User: Which surface of the SRPBCC domain-containing protein from Nitrosopumilus sp. does this antibody Fv cover?

Target: MPEILHRIFIEADPETIYKAITTEQGLKSWWTTDVKVEPKEGTISRFGFPGHTTVFHMHIDKLIPNKSVQWTCQGEDDEWKNTKIAFDIKSLENNQSSLTFRHEKWNSTEGYFADCNTTWGHLMVLLKQCAEGKGSEPYFHD

Starting Fv: VH: QVQLQESGPGLVAPSQSLSITCTVSGFSHTKANSNWVRQPPGKGLEWLGMINYDGNLAYNSALKSRLSISKDNSKSQVFLKMNSLHTDDTARYYCARESASSSVYWGQGTTLTVSS VL: DIVLTQSPASLSASVGETVTITCRASGNIYNRLAWYQQKQGKSPQLLVYYADDLVDGVPSRFSGSGSGTQYSLKINSLQPEDFGSYYCQHVSRRSLTFGGGTKLEIK

Modelled complex:
């Protein structure tokens, strides 16, 4: 099954990166201002985007502190339904970490796959900037 | 605060063209969808078209051959052009801006009358 | 393209009553449905998105529900400021459509 894969290198410790991708405040700093999340396995996070009926619900499958975050995308019949989003964090030398991002289990590369691949690339750059203390505004905001 | 203001010609003869400008003011970002919607007197809302945050266009299929939407981000403006006007095109024309799922900003609209 | 059939077209009710407006889609729209309120002479205002998500600041007496092809807006304990027109709206990546509207009038 097709997957989107990005890797970035971030001058921040794993805890800073983990908080950026698990907390409501963290997610609002780089992705979208319309976020509702409880950072606990088994809960459903909600993310809103332009188009006001464009909302994604993410089941939090796995939270390994400072190492791993995994979500399953929910909904009845969307290109994202049953796809998985995964973040893997590794500590590196010289005060640097790597973040590997996957959006996997797509049914097809047609439709929004290529568009999402491009947008995820931009989002990873914003996530890096926020985790390094150089952030400005999330990609989607008022 | 974000504000939208439509400006257009007000009165146009049949068979002529309409150009309406939506100007966005206040603190806003470019990652938003811009929509055009019209409402004939005493009738419901009709979507005309959209330019999304990526610049992709979509139009009401019944009107597509007569519509053109564009934007100028440097001036914070979105444009609607409609050709071959009929008296049935008489309506209030709105622009609307969607930046997050719960955040939608509407202009007050501008009235177009198509009459000889 | 998706067609939205909204009913009733008009409705009279008294303050304090509970009313329900329905919206039926010609095909599955996967909860991509919004509800708007438009007071006379004013621009539309978003009330509900994604079928049942209430916009911040909208009174809790408003609620959306439904799935698939059938959706509803319910207004509990109607207030004087709730009178006006209501529209359902579907959004997809290529189109946006409105229902025909429901005019809610004071009895």
């Amino acid at each position: 099954m097709p997957e989107i894969l990005h890797r970035i290198f971030i001058e921040a410790d794993p805890e800073t990166i983990y908080k950026a991708i698990t907390t409501e405040q963290g997610l609002k700093s780089w992705w979208t201002t319309d976020v509702k999340v409880e950072p606990k396995e088994g809960t459903i996070s909600r993310f809103g985007f332009p188009g006001h009926t464009t909302v994604f619900h993410m089941h939090i499958d796995k939270l390994i502190p400072n190492k791993s975050v995994q979500w399953t995308c929910q909904g009845e019949d969307d290109e994202w339904k049953n796809t998985k989003i995964a973040f893997d964090i590794k500590s590196l030398e010289n005060n640097q970490s790597s973040l590997t991002f996957r959006h996997e289990k797509w049914n097809s590369t047609e439709g929004y796959f290529a568009d999402c691949n491009t947008t995820w690339g931009h989002l990873m750059v914003l996530l890096k900037q926020c985790a390094e203390g150089k952030g400005s505004e999330p990609y989607f905001h008022d | 605060q974000v504000q939208l203001q439509e400006s257009g010609p007000g009165l146009v003869a049949p068979s002529q063209s309409l150009s309406i400008t939506c100007t966005v003011s206040g603190f806003s970002h470019t990652k938003a969808n811009s929509n055009w919607v019209r409402q004939p007197p005493g009738k419901g809302l009709e979507w005309l078209g959209m330019i999304n945050y990526d610049g992709n266009l979509a139009y009401n299929s019944a009107l597509k051959s007569r519509l053109s939407i564009s934007k100028d981000n440097s001036k914070s403006q979105v444009f609607l052009k409609m050709n071959s006007l009929h008296t049935d095109d008489t309506a209030r024309y709105y622009c609307a801006r969607e930046s997050a799922s719960s955040s939608v900003y509407w202009g007050q609209g501008t009235t177009l009358t198509v009459s000889s | 393209d998706i067609v939205l059939t909204q009913s009733p077209a008009s409705l009279s009710a008294s303050v304090g009553e509970t009313v329900t407006i329905t919206c039926r889609a010609s095909g599955n729209i996967y909860n991509r449905l919004a509800w708007y309120q438009q007071k006379q002479g004013k621009s539309p205002q978003l009330l509900v998105y994604y079928a049942d998500d209430l916009v911040d600041g909208v009174p809790s007496r408003f609620s959306g529900s439904g799935s698939g092809t059938q959706y509803s807006l319910k207004i509990n304990s109607l207030q004087p400021e709730d009178f006006g027109s209501y529209y359902c709206q579907h959004v997809s990546r290529r189109s946006l459509t409105f229902g025909g509207g429901t005019k809610l009038e004071i009895k």

Advisor: It covers the loop from Pro50 to Thr53, nearby Arg46 and Val55, the tail from Tyr139 to Asp142, and Glu76 and Tyr112. Numbering is sequential along each chain; antibody residues carry VH or VL, and all others are the target's. Every structure, and every gain, loss or tie in binding, is computed rather than measured.

User: What does VL Tyr30Phe + Ala34Tyr do to affinity?

Advisor: It lowers predicted affinity sharply. In CDR-L1, VL Tyr30 rests against Glu76, while VL Ala34 grazes His52 and Thr53. A tyrosine may crowd that loop, but this candidate has no reliable pose to check.

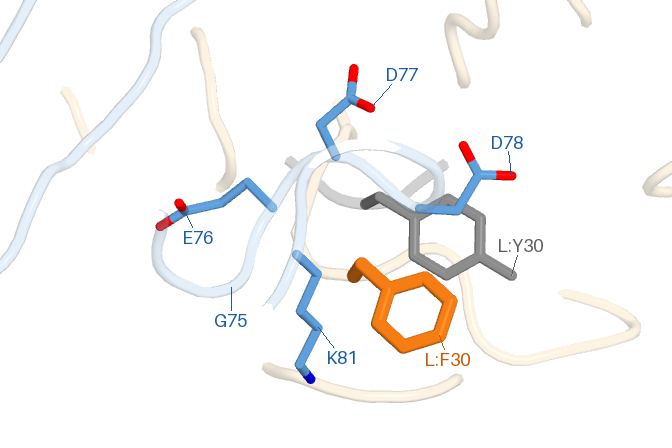
VL Tyr30Phe near Glu76 and Asp77, with the old side chain gray, the new one orange and target residues blue. Only one of the repeated predictions is pictured each time, with dashes for its possible hydrogen bonds; the text follows the consensus of the predictions, so the two can differ.

User: Is VH Ser99Gln + VL Tyr49Arg predicted to improve on the working design?

Advisor: No, it is a large step backward. VH Ser99 in CDR-H3 hydrogen-bonds to Asp142, and framework VL Tyr49 to Arg46. The new arginine might repel Arg46, though the pose is uncertain.

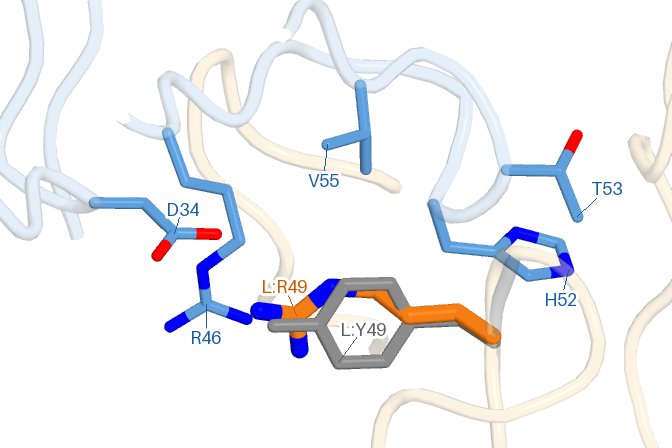
VL Tyr49Arg near Arg46 and His52, overlaid on the earlier pose.

User: Is VH Ser101Thr + VL Arg93Ile an improvement?

Advisor: No, predicted binding weakens. VH Ser101 in CDR-H3 skims Asp34 and His52, and VL Arg93 in CDR-L3 lies against Tyr112. Without a dependable pose, the cause stays open.

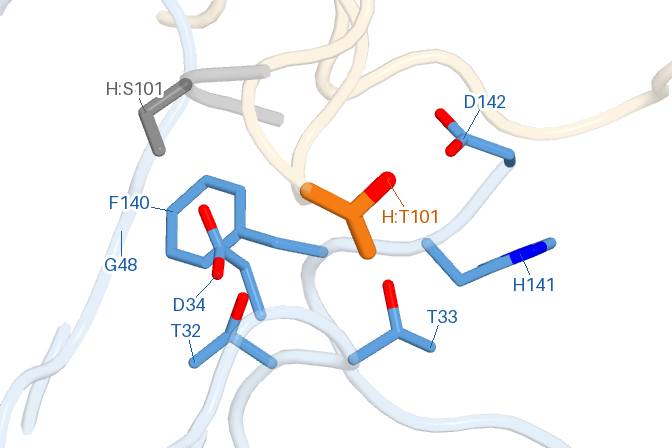
VH Ser101Thr near Asp34 and Asp142, overlaid on the earlier pose.

User: Is it correct that VH Ser99Thr + VL Asp53Asn outperforms the working design?

Advisor: No, it is predicted to underperform. Threonine keeps a hydroxyl, but neutralizing VL Asp53 in CDR-L2 forfeits a salt bridge to Arg46. That is a plausible cost, although the new pose is unresolved.

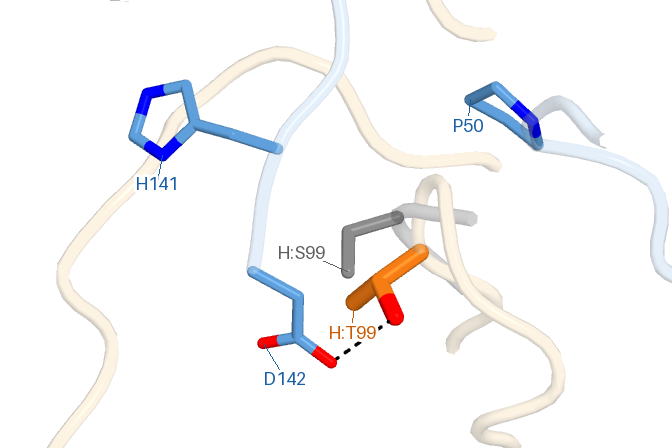
VH Ser99Thr near Pro50, His141 and Asp142.

User: Is VL Tyr50Ser + Arg93Val beneficial, detrimental or neutral?

Advisor: Strongly detrimental, by prediction. VL Tyr50 in CDR-L2 covers Val55 and His57, and VL Arg93 meets Tyr112. Shorter side chains may leave both patches bare, but no trustworthy pose emerges.

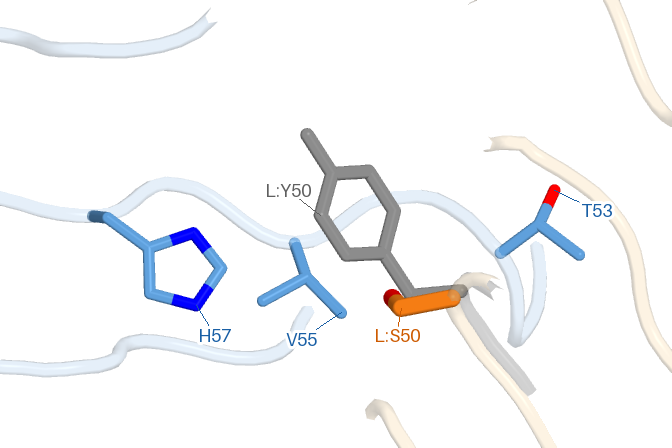
VL Tyr50Ser near Val55 and His57, overlaid on the earlier pose.

User: How does VH Ser99Asp + VL Val91Ser affect affinity?

Advisor: Predicted affinity falls steeply. Aspartate replaces a hydrogen-bond partner of Asp142 with a like charge, and serine trims the CDR-L3 side chain touching Thr53. Either could hurt; the pose is too uncertain to tell.

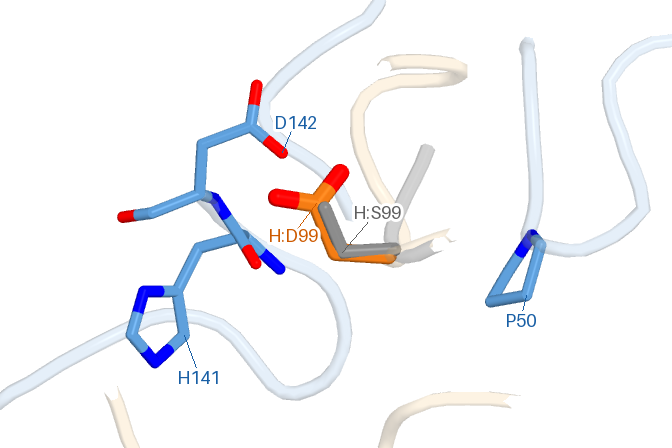
VH Ser99Asp near Asp142, overlaid on the earlier pose.

User: Do the predictions put VH Asp54Asn + Ser99Thr ahead of the working design?

Advisor: Yes, it is a predicted improvement and becomes the working design. VH Thr99 keeps the hydrogen bond to Asp142, VH residue 54 in CDR-H2 still only brushes Tyr139, and VL Arg32 gains contact with Thr53. These contacts hardly explain the gain, but threonine's presence here suggests VL Asp53Asn causes the earlier loss.

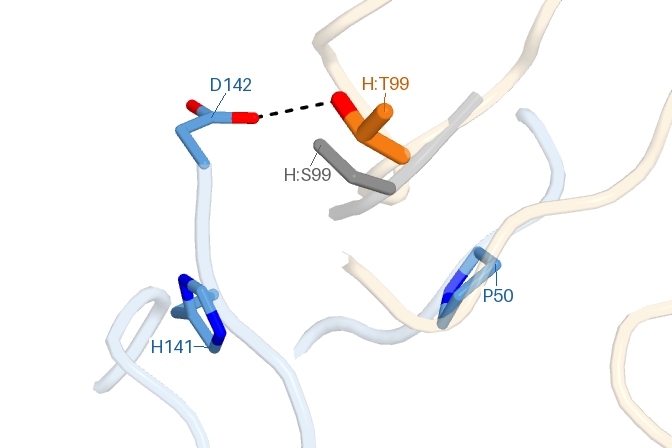
VH Ser99Thr beside Pro50, His141 and Asp142.

User: Does VL Tyr30Val + Tyr50Leu improve binding?

Advisor: Yes, greatly in the prediction, and both mutations carry forward. VL Val30 retains the Glu76 contact, while VL Leu50 keeps Val55 and trades His57 for Arg46 and His52. VH Asn33 and VH Met50 now engage Thr53, and VH Thr99 forms a backbone hydrogen bond with Gly51, though VH contacts with His52 recede. Smaller hydrophobic side chains may let the loop seat better, but neither mutation is isolated.

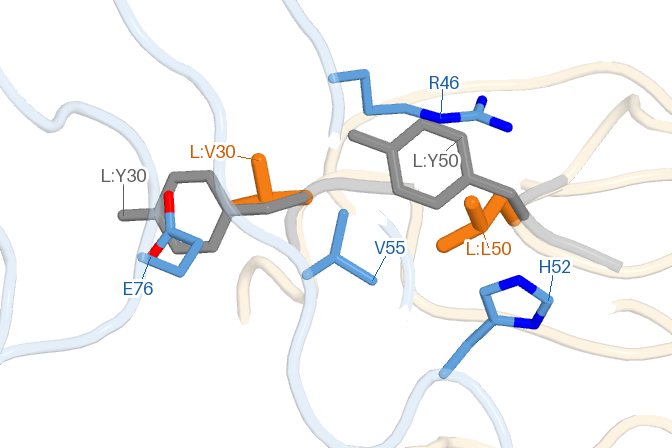
VL Tyr50Leu + Tyr30Val near Arg46, His52, Val55 and Glu76, with the old binder overlaid on the new pose.

User: Would it be accurate to say VH Ser101Arg + VL Leu96His outperforms the working design?

Advisor: No, predicted binding is on par, so neither is kept. VH residue 101 exchanges hydrogen bonding with Asp142 for contact with Asp34, close to the like-charged Lys28. VL His96 in CDR-L3 meets Thr53 as VL Val91 lets go. The trades appear to cancel.

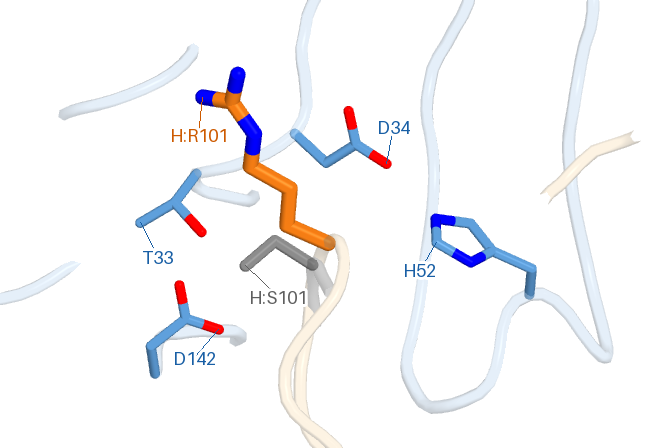
VH Ser101Arg near Asp34 and Asp142.

User: Which label fits VL Tyr49Arg + Leu50Phe: beneficial, detrimental or neutral?

Advisor: Detrimental, as modelled. VL Arg49 keeps the His52 contact and gains a salt bridge to Asp34, but sits near positive Arg46. VL Phe50 leaves Arg46 and His52 for His57 and Glu76, and VH His29 loses His141. Repulsion and shifted packing may outweigh the new bridge.

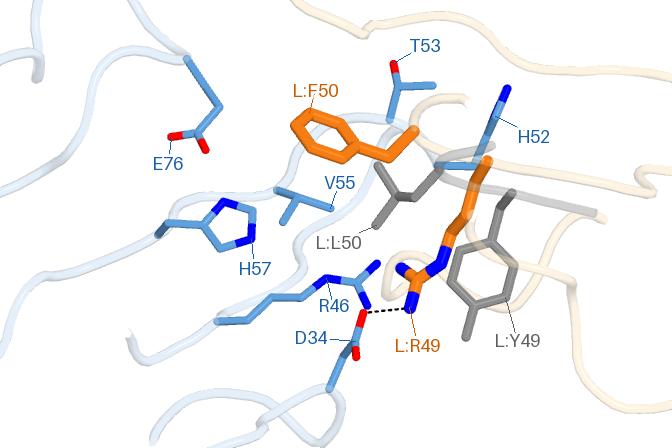
VL Leu50Phe + Tyr49Arg near Asp34, Arg46, His52 and Val55.

User: What happens to affinity with VL Leu50Val + Asp53Lys?

Advisor: It is predicted to drop sharply. VL Val50 bonds to His52 through the backbone but no longer reaches Arg46. VL Lys53 loses the aspartate's salt bridges to Lys36 and Arg46, as expected for a positive charge facing a basic patch. The pose shifts, and VH contacts with Gly51 and Thr53 break.

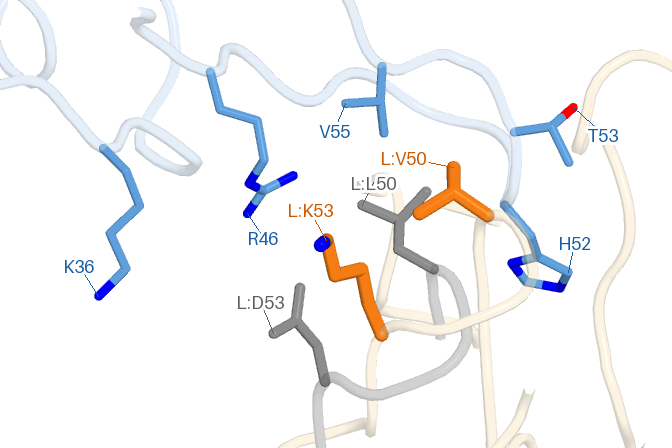
VL Leu50Val + Asp53Lys near Lys36, Arg46 and Val55.

User: Against this target, is VH Tyr53Glu + VL Leu50Ser expected to be an advance?

Advisor: No, it is a predicted step backward. In CDR-H2, VH Glu53 keeps Phe140 but loses the tyrosine's contact with Pro50. VL Ser50 scarcely reaches Arg46 and Val55. Both mutations remove hydrophobic surface, the likely cost.

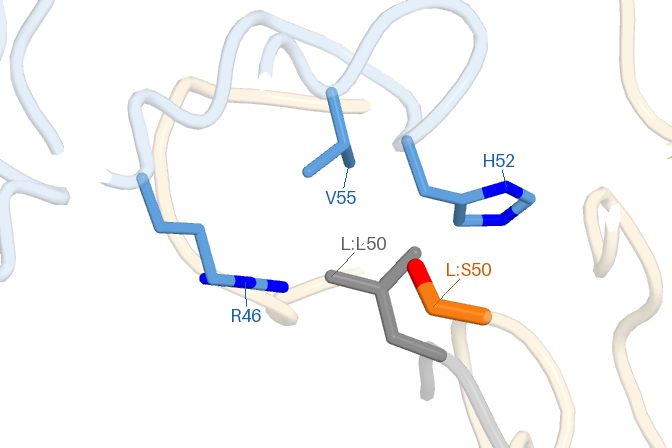
VL Leu50Ser near Arg46, His52 and Val55.

User: Is VH Ser102Tyr + VL Leu96Phe better than the working design?

Advisor: No, it is predicted to be much worse. In CDR-H3, VH Tyr102 hydrogen-bonds to Asp34 and Arg46, where serine only skims His52. VL Phe96 loses leucine's faint touch on Thr53. The added bulk seems to displace the Fv, which gives up VH contacts with Thr53 and Phe140.

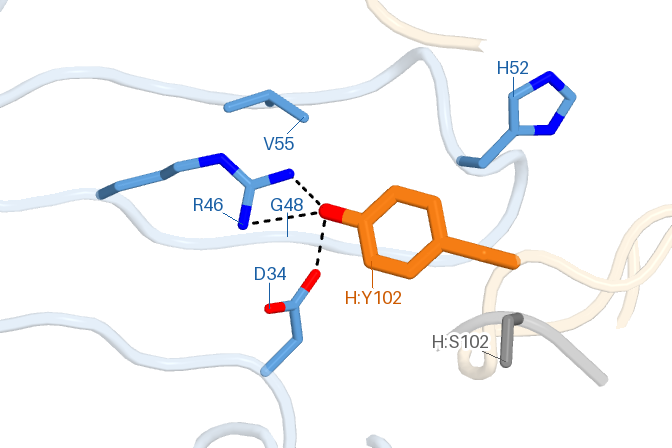
VH Ser102Tyr near Asp34, Arg46 and His52.

User: Is it true that VH Tyr53Trp + VL Ser92Asp outperforms the working design?

Advisor: Yes, it is predicted to, and it becomes the working design. VH Trp53 keeps Pro50 and Phe140 and extends to Thr119 and Tyr139. In CDR-L3, VL Asp92 stays marginal to Thr53, like the serine. VH Thr99 loses its hydrogen bond to Asp142, which VH Ser101 now leans against. The broader ring is a plausible cause, though it is not tested alone.

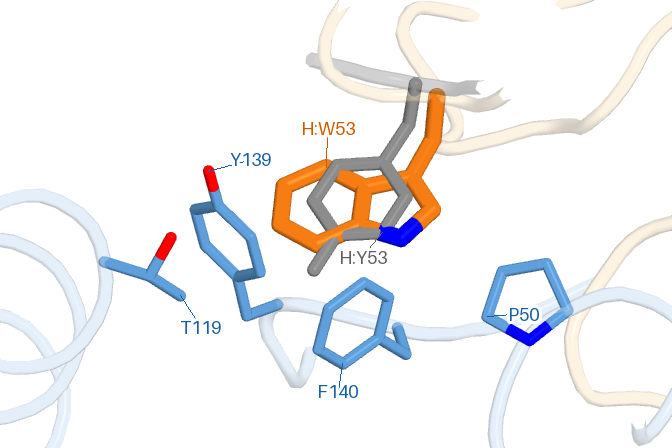
VH Tyr53Trp among Pro50, Thr119, Tyr139 and Phe140.

User: Would you label VH Asn33Arg + Ala100Val beneficial, detrimental or neutral?

Advisor: Detrimental, by computation. In CDR-H1, arginine loses VH Asn33's hydrogen bonds to Thr53 and the Pro50 backbone. VH Val100 in CDR-H3 reaches beyond Phe140 to Pro50, His141 and Asp142, but VH Trp53 loses Thr119 and Tyr139. The extra packing apparently cannot compensate.

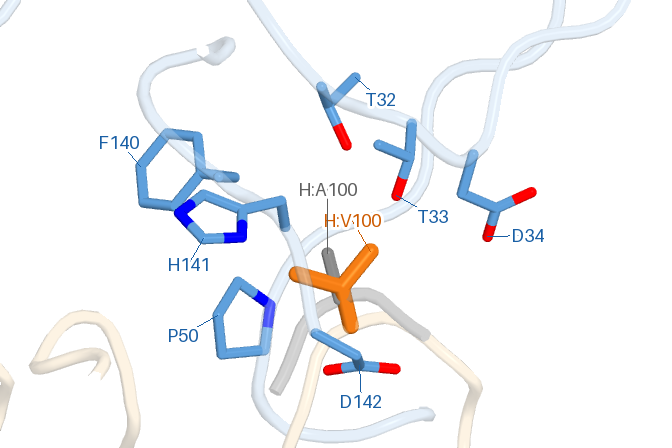
VH Ala100Val near Pro50, Phe140, His141 and Asp142.

User: What does VH Ser101Arg + VL Val30His do to affinity?

Advisor: It lowers predicted affinity. VL His30 still meets Glu76. VH Arg101 keeps Asp142 and adds Thr33 and Asp34, but again approaches Lys28. VH contacts with Gly51 and Thr53 disappear, which may matter more.

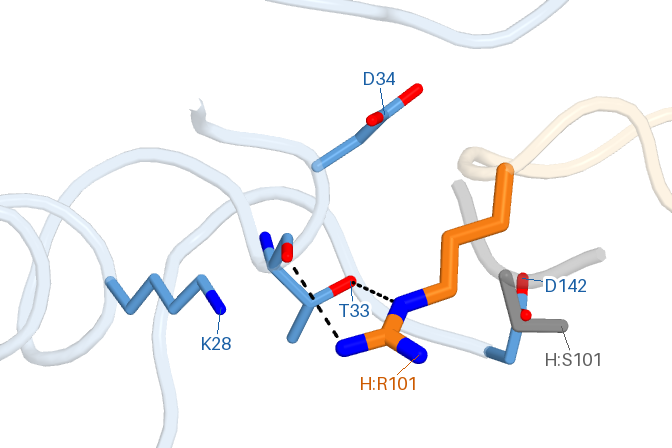
VH Ser101Arg near Lys28, Thr33, Asp34 and Asp142.

User: Is VH Thr99Glu + Ser101Arg predicted to improve on the working design?

Advisor: No, it is a large predicted step backward. VH Glu99 loses the Gly51 backbone bond and only grazes Asp142, perhaps repelled by it. VH residue 101 moves from Asp142 to Asp34, and VH contacts with Thr53 and Phe140 are lost.

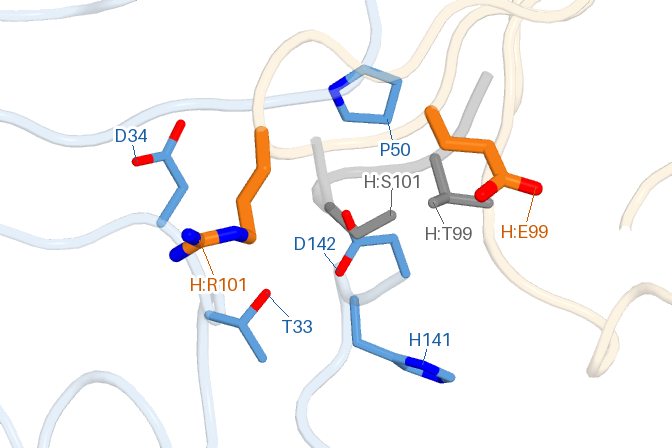
VH Thr99Glu + Ser101Arg near Asp34, Pro50 and Asp142.

User: Which design comes out best overall?

Advisor: The one carrying VH Tyr53Trp + Asp54Asn + Ser99Thr and VL Tyr30Val + Tyr50Leu + Ser92Asp. It is predicted to bind far better than the start, with a confidently modelled interface.

Final Fv: VH: QVQLQESGPGLVAPSQSLSITCTVSGFSHTKANSNWVRQPPGKGLEWLGMINWNGNLAYNSALKSRLSISKDNSKSQVFLKMNSLHTDDTARYYCARETASSSVYWGQGTTLTVSS VL: DIVLTQSPASLSASVGETVTITCRASGNIVNRLAWYQQKQGKSPQLLVYLADDLVDGVPSRFSGSGSGTQYSLKINSLQPEDFGSYYCQHVDRRSLTFGGGTKLEIK

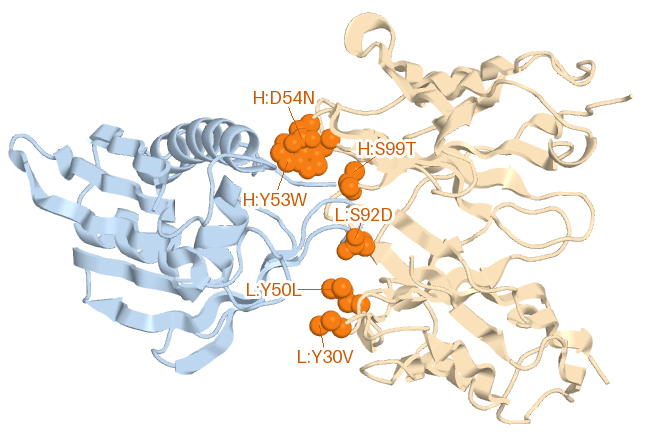
The final complex, with the target pale blue, the binder pale orange and side chains that differ from the start as orange spheres.

User: What does this target want from a binder?

Advisor: The predictions favor a close hold on the loop from Pro50 to Thr53, with short polar VH Asn33 and VH Thr99 supplying hydrogen bonds and VH Met50 and VL Val91 flanking Thr53. They favor a broad aromatic at VH 53 for Pro50, Thr119, Tyr139 and Phe140, and VL Tyr49 with a medium aliphatic side chain at VL 50 around His52 and Val55. Charges should be complementary: VL Asp53 faces Lys36 and Arg46, while VL Arg93 reaches Asp77 and Glu79.

Because mutations come in pairs, individual blame is inferred. Still, the predictions argue against positive charge at VL 49 or VL 53, acidic residues at VH 99, serine at VL 50, and added bulk that trades the hold on Gly51 and Thr53 for contacts elsewhere.